Student: Which surface does this minibinder cover on its target, a tubulin/FtsZ GTPase domain-containing protein from bony vertebrates?

The target is: MREIVHIQAGQCGNQIGAKFWEVISDEHGIDPTGTYHGDSDLQLDRISVYYNEATGGKYVPRAILVDLEPGTMDSVRSGPFGQIFRPDNFVFGGWNKALVTV

The starting binder is: EKLIELIKKIAKAAGLSEEQIKNIIEVAKKLSKILPSPKEVLIVIKTIIEIIKEGINDFALIIDKERSPDPSELLIRVFDFKRGTIIEFYYEIQ

Modelled complex:
Amino acid sequence: MREIVHIQAGQCGNQIGAKFWEVISDEHGIDPTGTYHGDSDLQLDRISVYYNEATGGKYVPRAILVDLEPGTMDSVRSGPFGQIFRPDNFVFGGWNKALVTV
Amino acid sequence: EKLIELIKKIAKAAGLSEEQIKNIIEVAKKLSKILPSPKEVLIVIKTIIEIIKEGINDFALIIDKERSPDPSELLIRVFDFKRGTIIEFYYEIQ
Repeated sequence: MREIVHIQAGQCGNQIGAKFWEVISDEHGIDPTGTYHGDSDLQLDRISVYYNEATGGKYVPRAILVDLEPGTMDSVRSGPFGQIFRPDNFVFGGWNKALVTV
Repeated sequence: EKLIELIKKIAKAAGLSEEQIKNIIEVAKKLSKILPSPKEVLIVIKTIIEIIKEGINDFALIIDKERSPDPSELLIRVFDFKRGTIIEFYYEIQ
């Protein structure tokens, strides 16, 4: 399998991850709804590296988003490609709060 | 299942709190829907536990099966955004 799986955590991790998926989606002809609008077989061959195909022919990033700080997930979801992420791939709750209490 | 039980034991032994263990189990469940092998899920979760123990709380973890030199190996890259470093892990999954 020639797949990439991405886990992003923390404020910068999720912000940089959101930008990464924006760039990758533009390169592969995928719009914010997960719909492919390109006309290149090269794009289609590479989509399976980054995306899972969902029902209705939508392409969903193979990404898990971990909300370690409140508000980070809202920022990602309100961004230009925020709706492309599968809701079930969001993990809410902060394990880092227990680690930072010194 | 057996994987979740094992993850709980490993996380408890690592000193993680109940809230941390709960969140790691949620990640493991989601990974199981994406990764075909319980061994792969376990490897990734162990890596995440090490990241947490090192105090890394702002990261991206990438499981790269495209650039693996051997299909029986798992390449994990961890981007630590606070330190500005990249950590690479190579695992065998036979």

Tutor: It covers a strand edge and the hydrophobic patch beside it. The binder's first strand pairs with the target's backbone from Glu3 to Ala9, while its second and third helices cover target Val5, Ile7, Ile64, Val91 and Trp95. All structures here are predictions, and the binding outcomes are computed from them rather than measured.

Student: The first step is V44K, where binder Val44, in the third helix, grazes target Ile7. Does it bring stronger predicted binding than the starting design, our initial template?

Tutor: No, predicted binding weakens sharply, and no reliable pose emerges. Lysine probably puts a charge into hydrophobic packing.

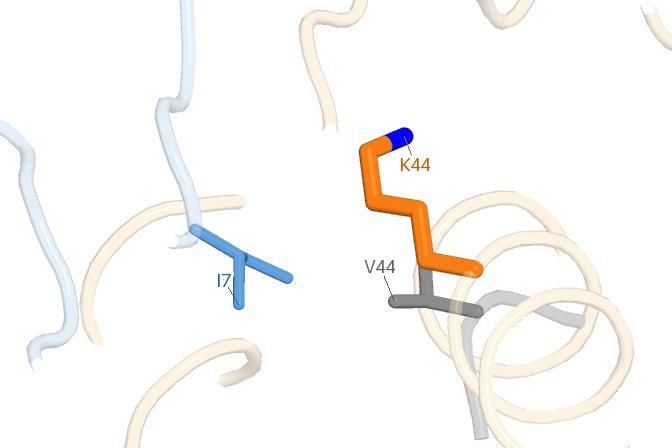
V44K is shown near target Ile7, with the old side chain gray, the new one orange and target residues blue. Throughout, dashed lines are the polar contacts of just the one model drawn; only those that persist from model to model count as bonds in the text.

Student: Binder Ile34, in the second helix, rests on target Val5, Arg62 and Ile64. Would the I34L variant be expected to bind less well than the template?

Tutor: No, it is predicted to bind better and becomes the template. Leucine keeps the same partners, so the contacts don't explain the gain; its shape may simply fit better.

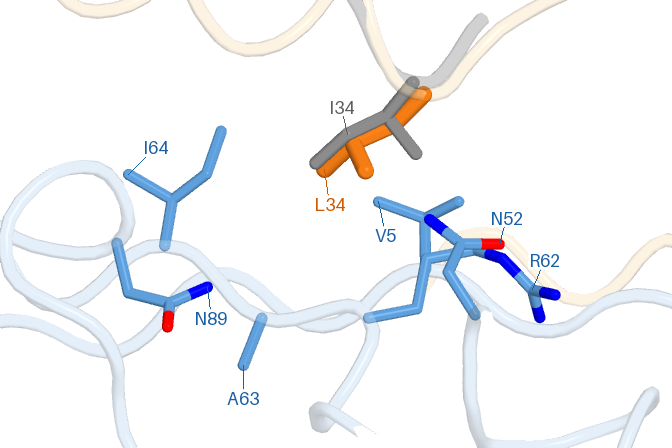
I34L is shown with target Val5, Arg62 and Ile64.

Student: Binder Lys30 lies against target Ile64 and Asp88 through Val91, hydrogen bonding to the backbone, and binder Ile48 touches target Trp95. Assess whether K30F+I48N damages modelled binding.

Tutor: It does; modelled binding suffers badly, with no dependable pose. Losing lysine's hydrogen bonds or burying a polar asparagine could each be responsible.

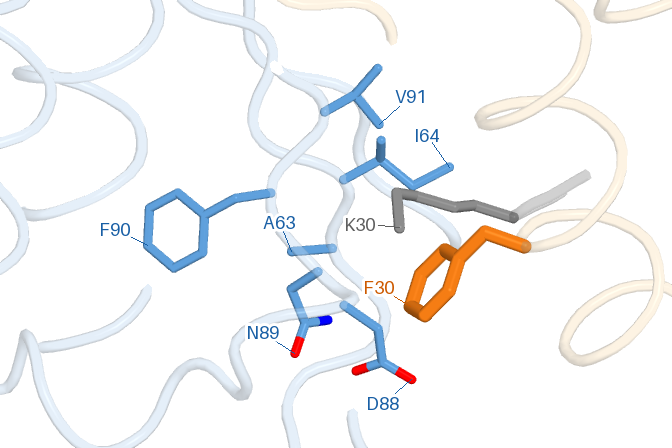
K30F is shown with target Ile64, Asp88 and Val91.

Student: Binder Glu26 touches target Val91, and the binder's loop residue Asp58 hydrogen bonds to the backbone of target Cys12 and Gly13. Does E26Y+D58L strengthen predicted binding?

Tutor: No, predicted binding weakens greatly, and the binder cannot be placed with confidence. Leucine's side chain cannot hydrogen bond, a plausible cause, though tyrosine may contribute.

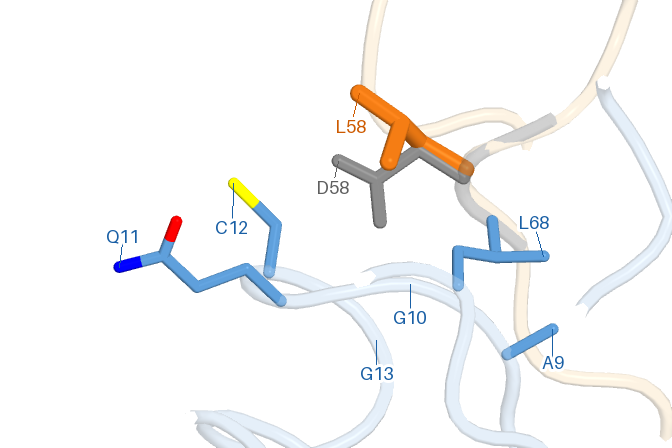
D58L is shown with target Gly10, Cys12 and Gly13.

Student: Binder Val27, Lys30 and Leu31 cover the patch around target Ile64 and Val91, while binder Phe81 meets target Cys12, Gly13 and Ile16. Would V27I+K30S+L31V+F81E be predicted to bind less well?

Tutor: No, about as well in the prediction, so the template stays. Binder Ile27 reaches target Val66, Ser30 and Val31 keep only target Ile64, and binder Glu81 retains phenylalanine's partners. Gains and losses may cancel.

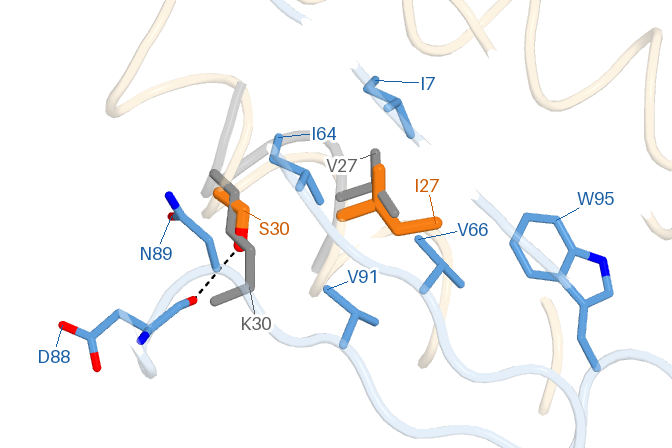
K30S and V27I are shown with target Ile64, Val66 and Val91.

Student: Binder Asn23 hydrogen bonds to target Gly94, and binder Leu35 grazes target Val5. The binder's Phe59 and Lys65 pair with target Ala9 and Glu3. Assess whether N23F+L35Y+F59I+K65F damages computed binding.

Tutor: It does; computed binding suffers. The new rings add packing, notably binder Phe23 against target Val66, Val91 and Trp95, but binder Gln20 and Ile24 lose that tryptophan. The added bulk may displace existing contacts.

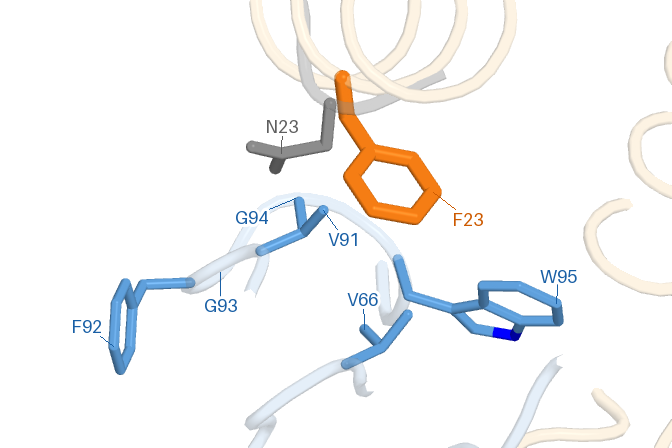
N23F is shown with target Val66, Val91, Gly94 and Trp95.

Student: Binder Leu34, Ile48 and Leu61 touch target Ile64, Trp95 and Ile7 respectively, and binder Lys65 pairs with target Glu3. Does L34Q+I48L+L61N+K65E bring stronger predicted binding?

Tutor: No, predicted binding weakens. Binder Gln34 and Asn61 gain hydrogen bonds, but the glutamine leaves target Val5 and Ile64, and binder Glu65 has no lasting partner. The polar contacts probably fail to repay the lost packing and pairing.

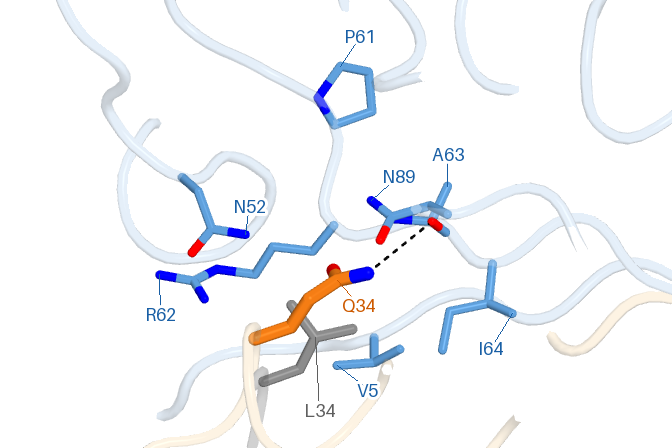
L34Q is shown with target Val5, Arg62, Ala63 and Ile64.

Student: In the binder's strand, Phe59, Leu61 and Ile63 lie against target Ala9, Ile7 and Val5, while binder Ala60 skims target Gln8. Would F59W+A60G+L61F+I63H be expected to bind less well?

Tutor: Yes, it is predicted to bind far less well. Binder His63 keeps its backbone pairing but loses the packing on target Val5, and binder Lys65 unpairs from target Glu3. Histidine's polarity, glycine's flexibility or crowding by the rings might unsettle the strand.

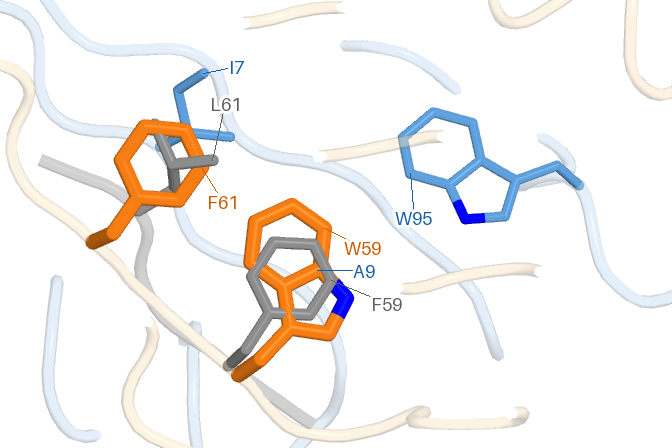
F59W and L61F are shown with target Ile7, Ala9 and Trp95.

Student: Binder Ile48 meets target Trp95 from the third helix. Assess whether I48L alone damages predicted binding.

Tutor: It doesn't; predicted binding is stable, and the template keeps isoleucine. Leucine touches the same tryptophan, suggesting that the other mutations drove the loss in the earlier step containing I48L.

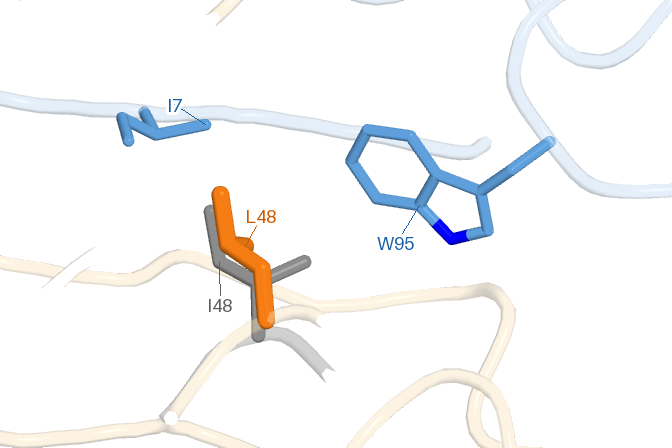
I48L is shown with target Ile7 and Trp95.

Student: Binder Glu19 just brushes target Gly94, and binder Lys30 hydrogen bonds to the backbone of target Asp88 and Phe90. Does E19V+K30R bring stronger modelled binding?

Tutor: Yes, stronger binding is predicted, and both mutations join the template. Binder Arg30 keeps target Ile64, Val91 and Asp88, while the valine hardly reaches the target. Binder Arg67 also gains target Met1, but the contacts offer no clear explanation.

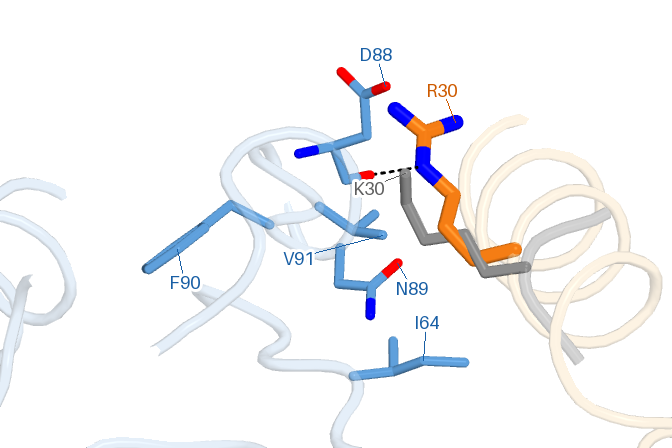
K30R is shown with target Ile64, Asp88 and Val91.

Student: Binder Asn23 touches target Gly94 and Trp95. Binder Phe59 and Leu61 lie against target Ala9 and Ile7, and binder Lys65 now forms a salt bridge with target Glu3. Would N23V+F59W+L61I+K65A be expected to bind less well?

Tutor: No, it is predicted to bind better and becomes the template. Binder Val23 meets target Gly93 and Trp95, binder Trp59 reaches target Ile7, and the strand stays paired without that salt bridge. Binder Val19 now touches target Trp95, and binder Arg30 forms a salt bridge with target Asp88. A better hydrophobic fit is plausible, though no single mutation can take the credit.

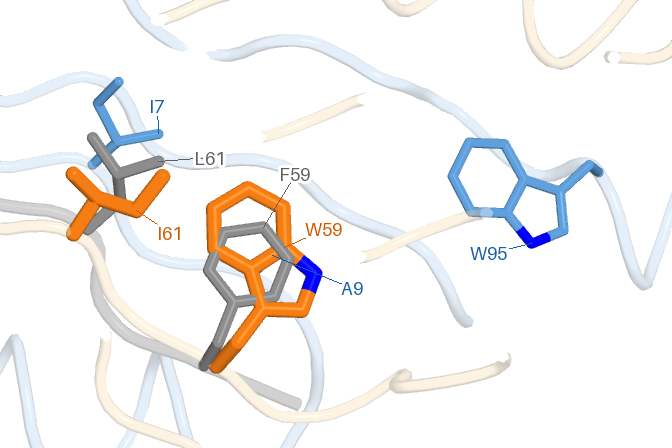
F59W and L61I are shown with target Ile7, Ala9 and Trp95.

Student: Binder Ile61 pairs through its backbone with target Ile7. Assess whether I61Y damages predicted binding.

Tutor: It does; predicted binding suffers. The pose shifts, pairing the tyrosine with target Ala9, and binder Val19, Gln20 and Val23 lose target Trp95. The ring may not fit the original strand alignment.

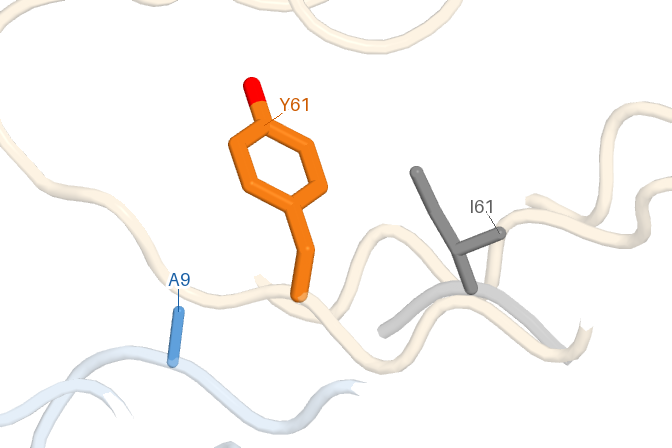
I61Y is shown with target Ala9, the old binder laid onto the new pose.

Student: Besides that pairing at binder Ile61, binder Asp64 touches target Ile4 and forms a salt bridge with target Arg2. Does I61V+D64E strengthen computed binding?

Tutor: No, computed binding weakens, and the pose shifts again. The valine pairs with target Ala9, while the glutamate trades the salt bridge for a hydrogen bond to target His6. Either mutation might favor the slipped alignment, which costs helix contacts with target Val91 and Trp95.

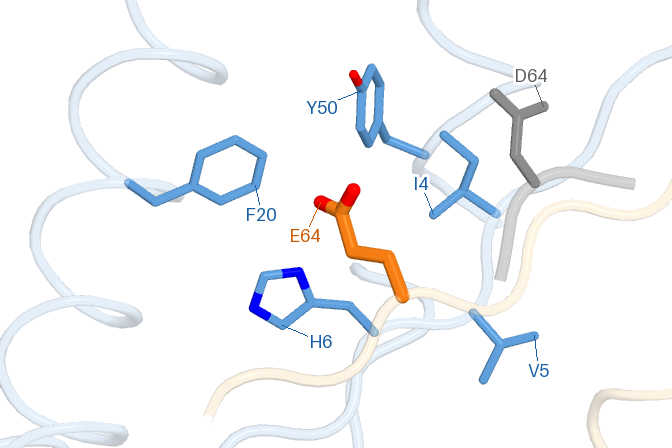
D64E is shown with target Ile4 and His6, the old binder laid onto the new pose.

Student: Binder Val44 grazes target Ile7, while binder Arg67, just past the strand, pairs with target Met1 and forms a salt bridge with target Glu3. Would V44I+R67L be predicted to bind less well?

Tutor: Yes, less well in the prediction. The isoleucine adds no contact, and the leucine keeps the backbone pairing but can only rest against target Glu3. Lost charge attraction is a likely cause, though crowding at binder position 44 is possible.

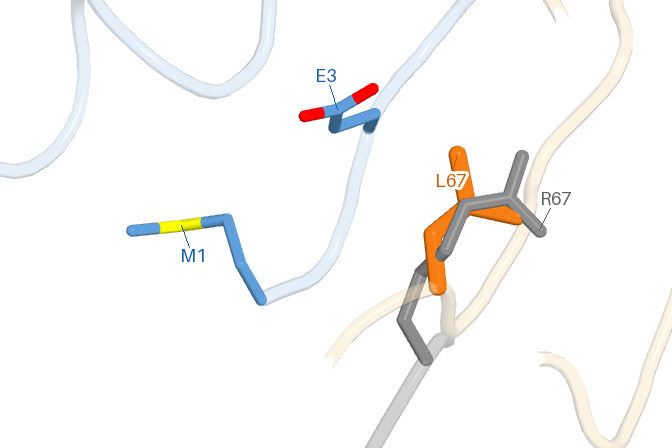
R67L is shown with target Met1 and Glu3.

Student: Binder Leu35, in a loop, skims target Val5, and binder Ala65 pairs with target Glu3. Assess whether L35V+A65G damages modelled binding.

Tutor: It does; modelled binding suffers. The valine reaches target Met1 and the glycine stays paired, but binder Asp64 loses its salt bridge and binder Arg67 its backbone pairing. Glycine may loosen this end of the strand, although its effect isn't isolated.

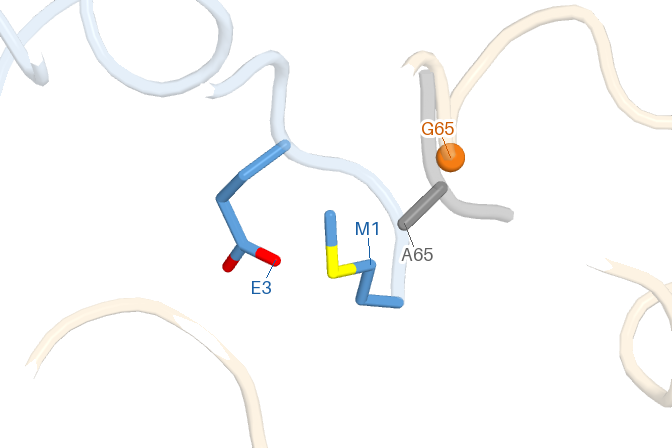
A65G is shown with target Met1 and Glu3.

Student: Binder Val27, in the second helix, sits on target Val91. Does V27I bring stronger predicted binding?

Tutor: No; predicted binding matches the template, which keeps valine. Isoleucine also reaches target Val66, so there seems to be room for the extra carbon but little reward.

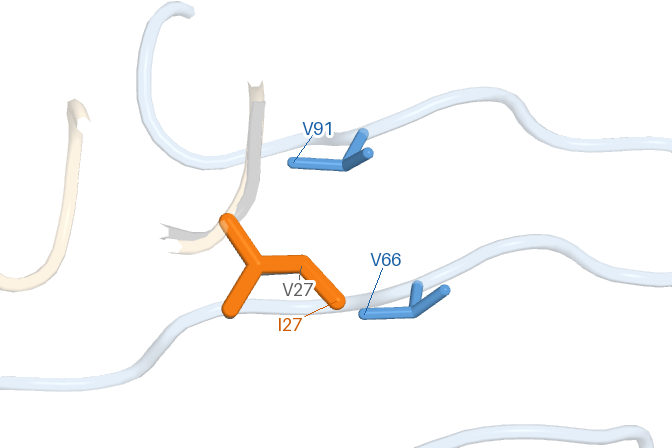
V27I is shown with target Val66 and Val91.

Student: Binder Ile61 and Ala65 pair with target Ile7 and Glu3. Binder Glu66 and Arg67 hydrogen bond to target Met1, the arginine also attracting target Glu3. Would I61T+A65P+E66K+R67E be expected to bind less well?

Tutor: Yes, it is predicted to bind far less well. The threonine stays paired, but proline, lacking a backbone NH, does not. Binder Lys66 and Glu67 rest on target Arg2, and salt bridges to target Glu3 and Asp88 vanish. Broken pairing and reversed charges may both contribute.

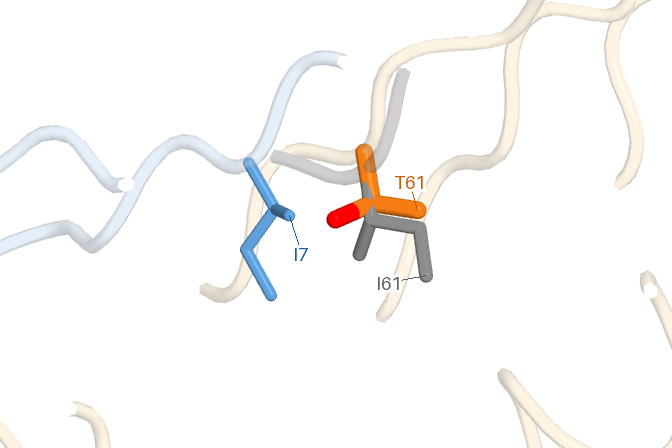
I61T is shown with target Ile7.

Student: Binder Asp58 hydrogen bonds to the backbone of target Gln11 and Cys12, and binder Phe81 covers target Cys12, Gly13 and Ile16. Assess whether D58N+F81W damages predicted binding.

Tutor: It doesn't; predicted binding is stable, and the template is unchanged. Asparagine keeps those bonds and adds target Gly13, while tryptophan touches only target Ile16. Hydrogen bonding may matter more than charge at binder position 58.

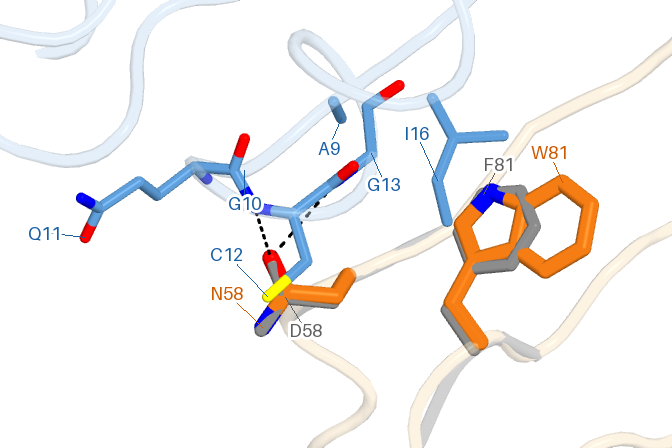
D58N and F81W are shown with target Gln11, Cys12, Gly13 and Ile16.

Student: Which design is best overall?

Tutor: The template carrying E19V+N23V+K30R+I34L+F59W+L61I+K65A, which has a confidently modelled interface and is predicted to bind far better than the start.

Its sequence is: EKLIELIKKIAKAAGLSEVQIKVIIEVAKRLSKLLPSPKEVLIVIKTIIEIIKEGINDWAIIIDAERSPDPSELLIRVFDFKRGTIIEFYYEIQ

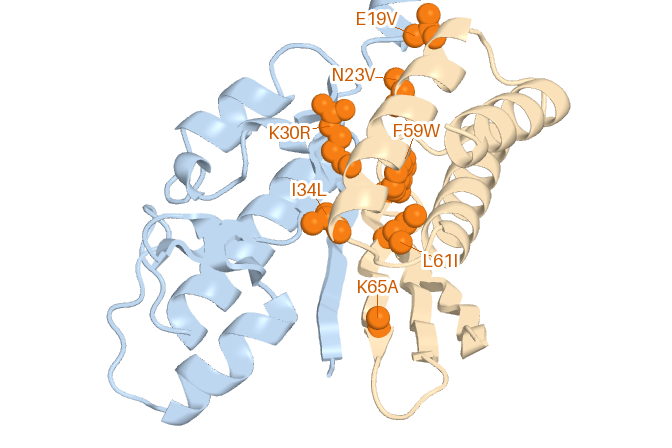
The final complex is shown with the target pale blue, the binder pale orange and side chains that differ from the start as orange spheres.

Student: What does this target want from a binder?

Tutor: The predictions favor an unbroken strand, with binder positions 59, 61, 63, 65 and 67 paired to target Ala9, Ile7, Val5, Glu3 and Met1. Along it, they favor an aromatic at 59, isoleucine or leucine at 61 and isoleucine at 63, with binder Asp64 and Arg67 complementing target Arg2 and Glu3.

On the binder's second helix, they favor aliphatic side chains: valines at 19 and 23 against target Trp95, valine or isoleucine at 27, and leucines at 31 and 34 over target Ile64. Binder Arg30 suits target Asp88, and aspartate or asparagine at binder position 58 suits the backbone around target Cys12.

They argue against lysine at binder position 44 and tyrosine at 61. Less certainly, since these mutations come in combinations, they also discourage polar residues at 34, 48, 61 and 63, leucine at 58 or 67, and glycine or proline within the strand.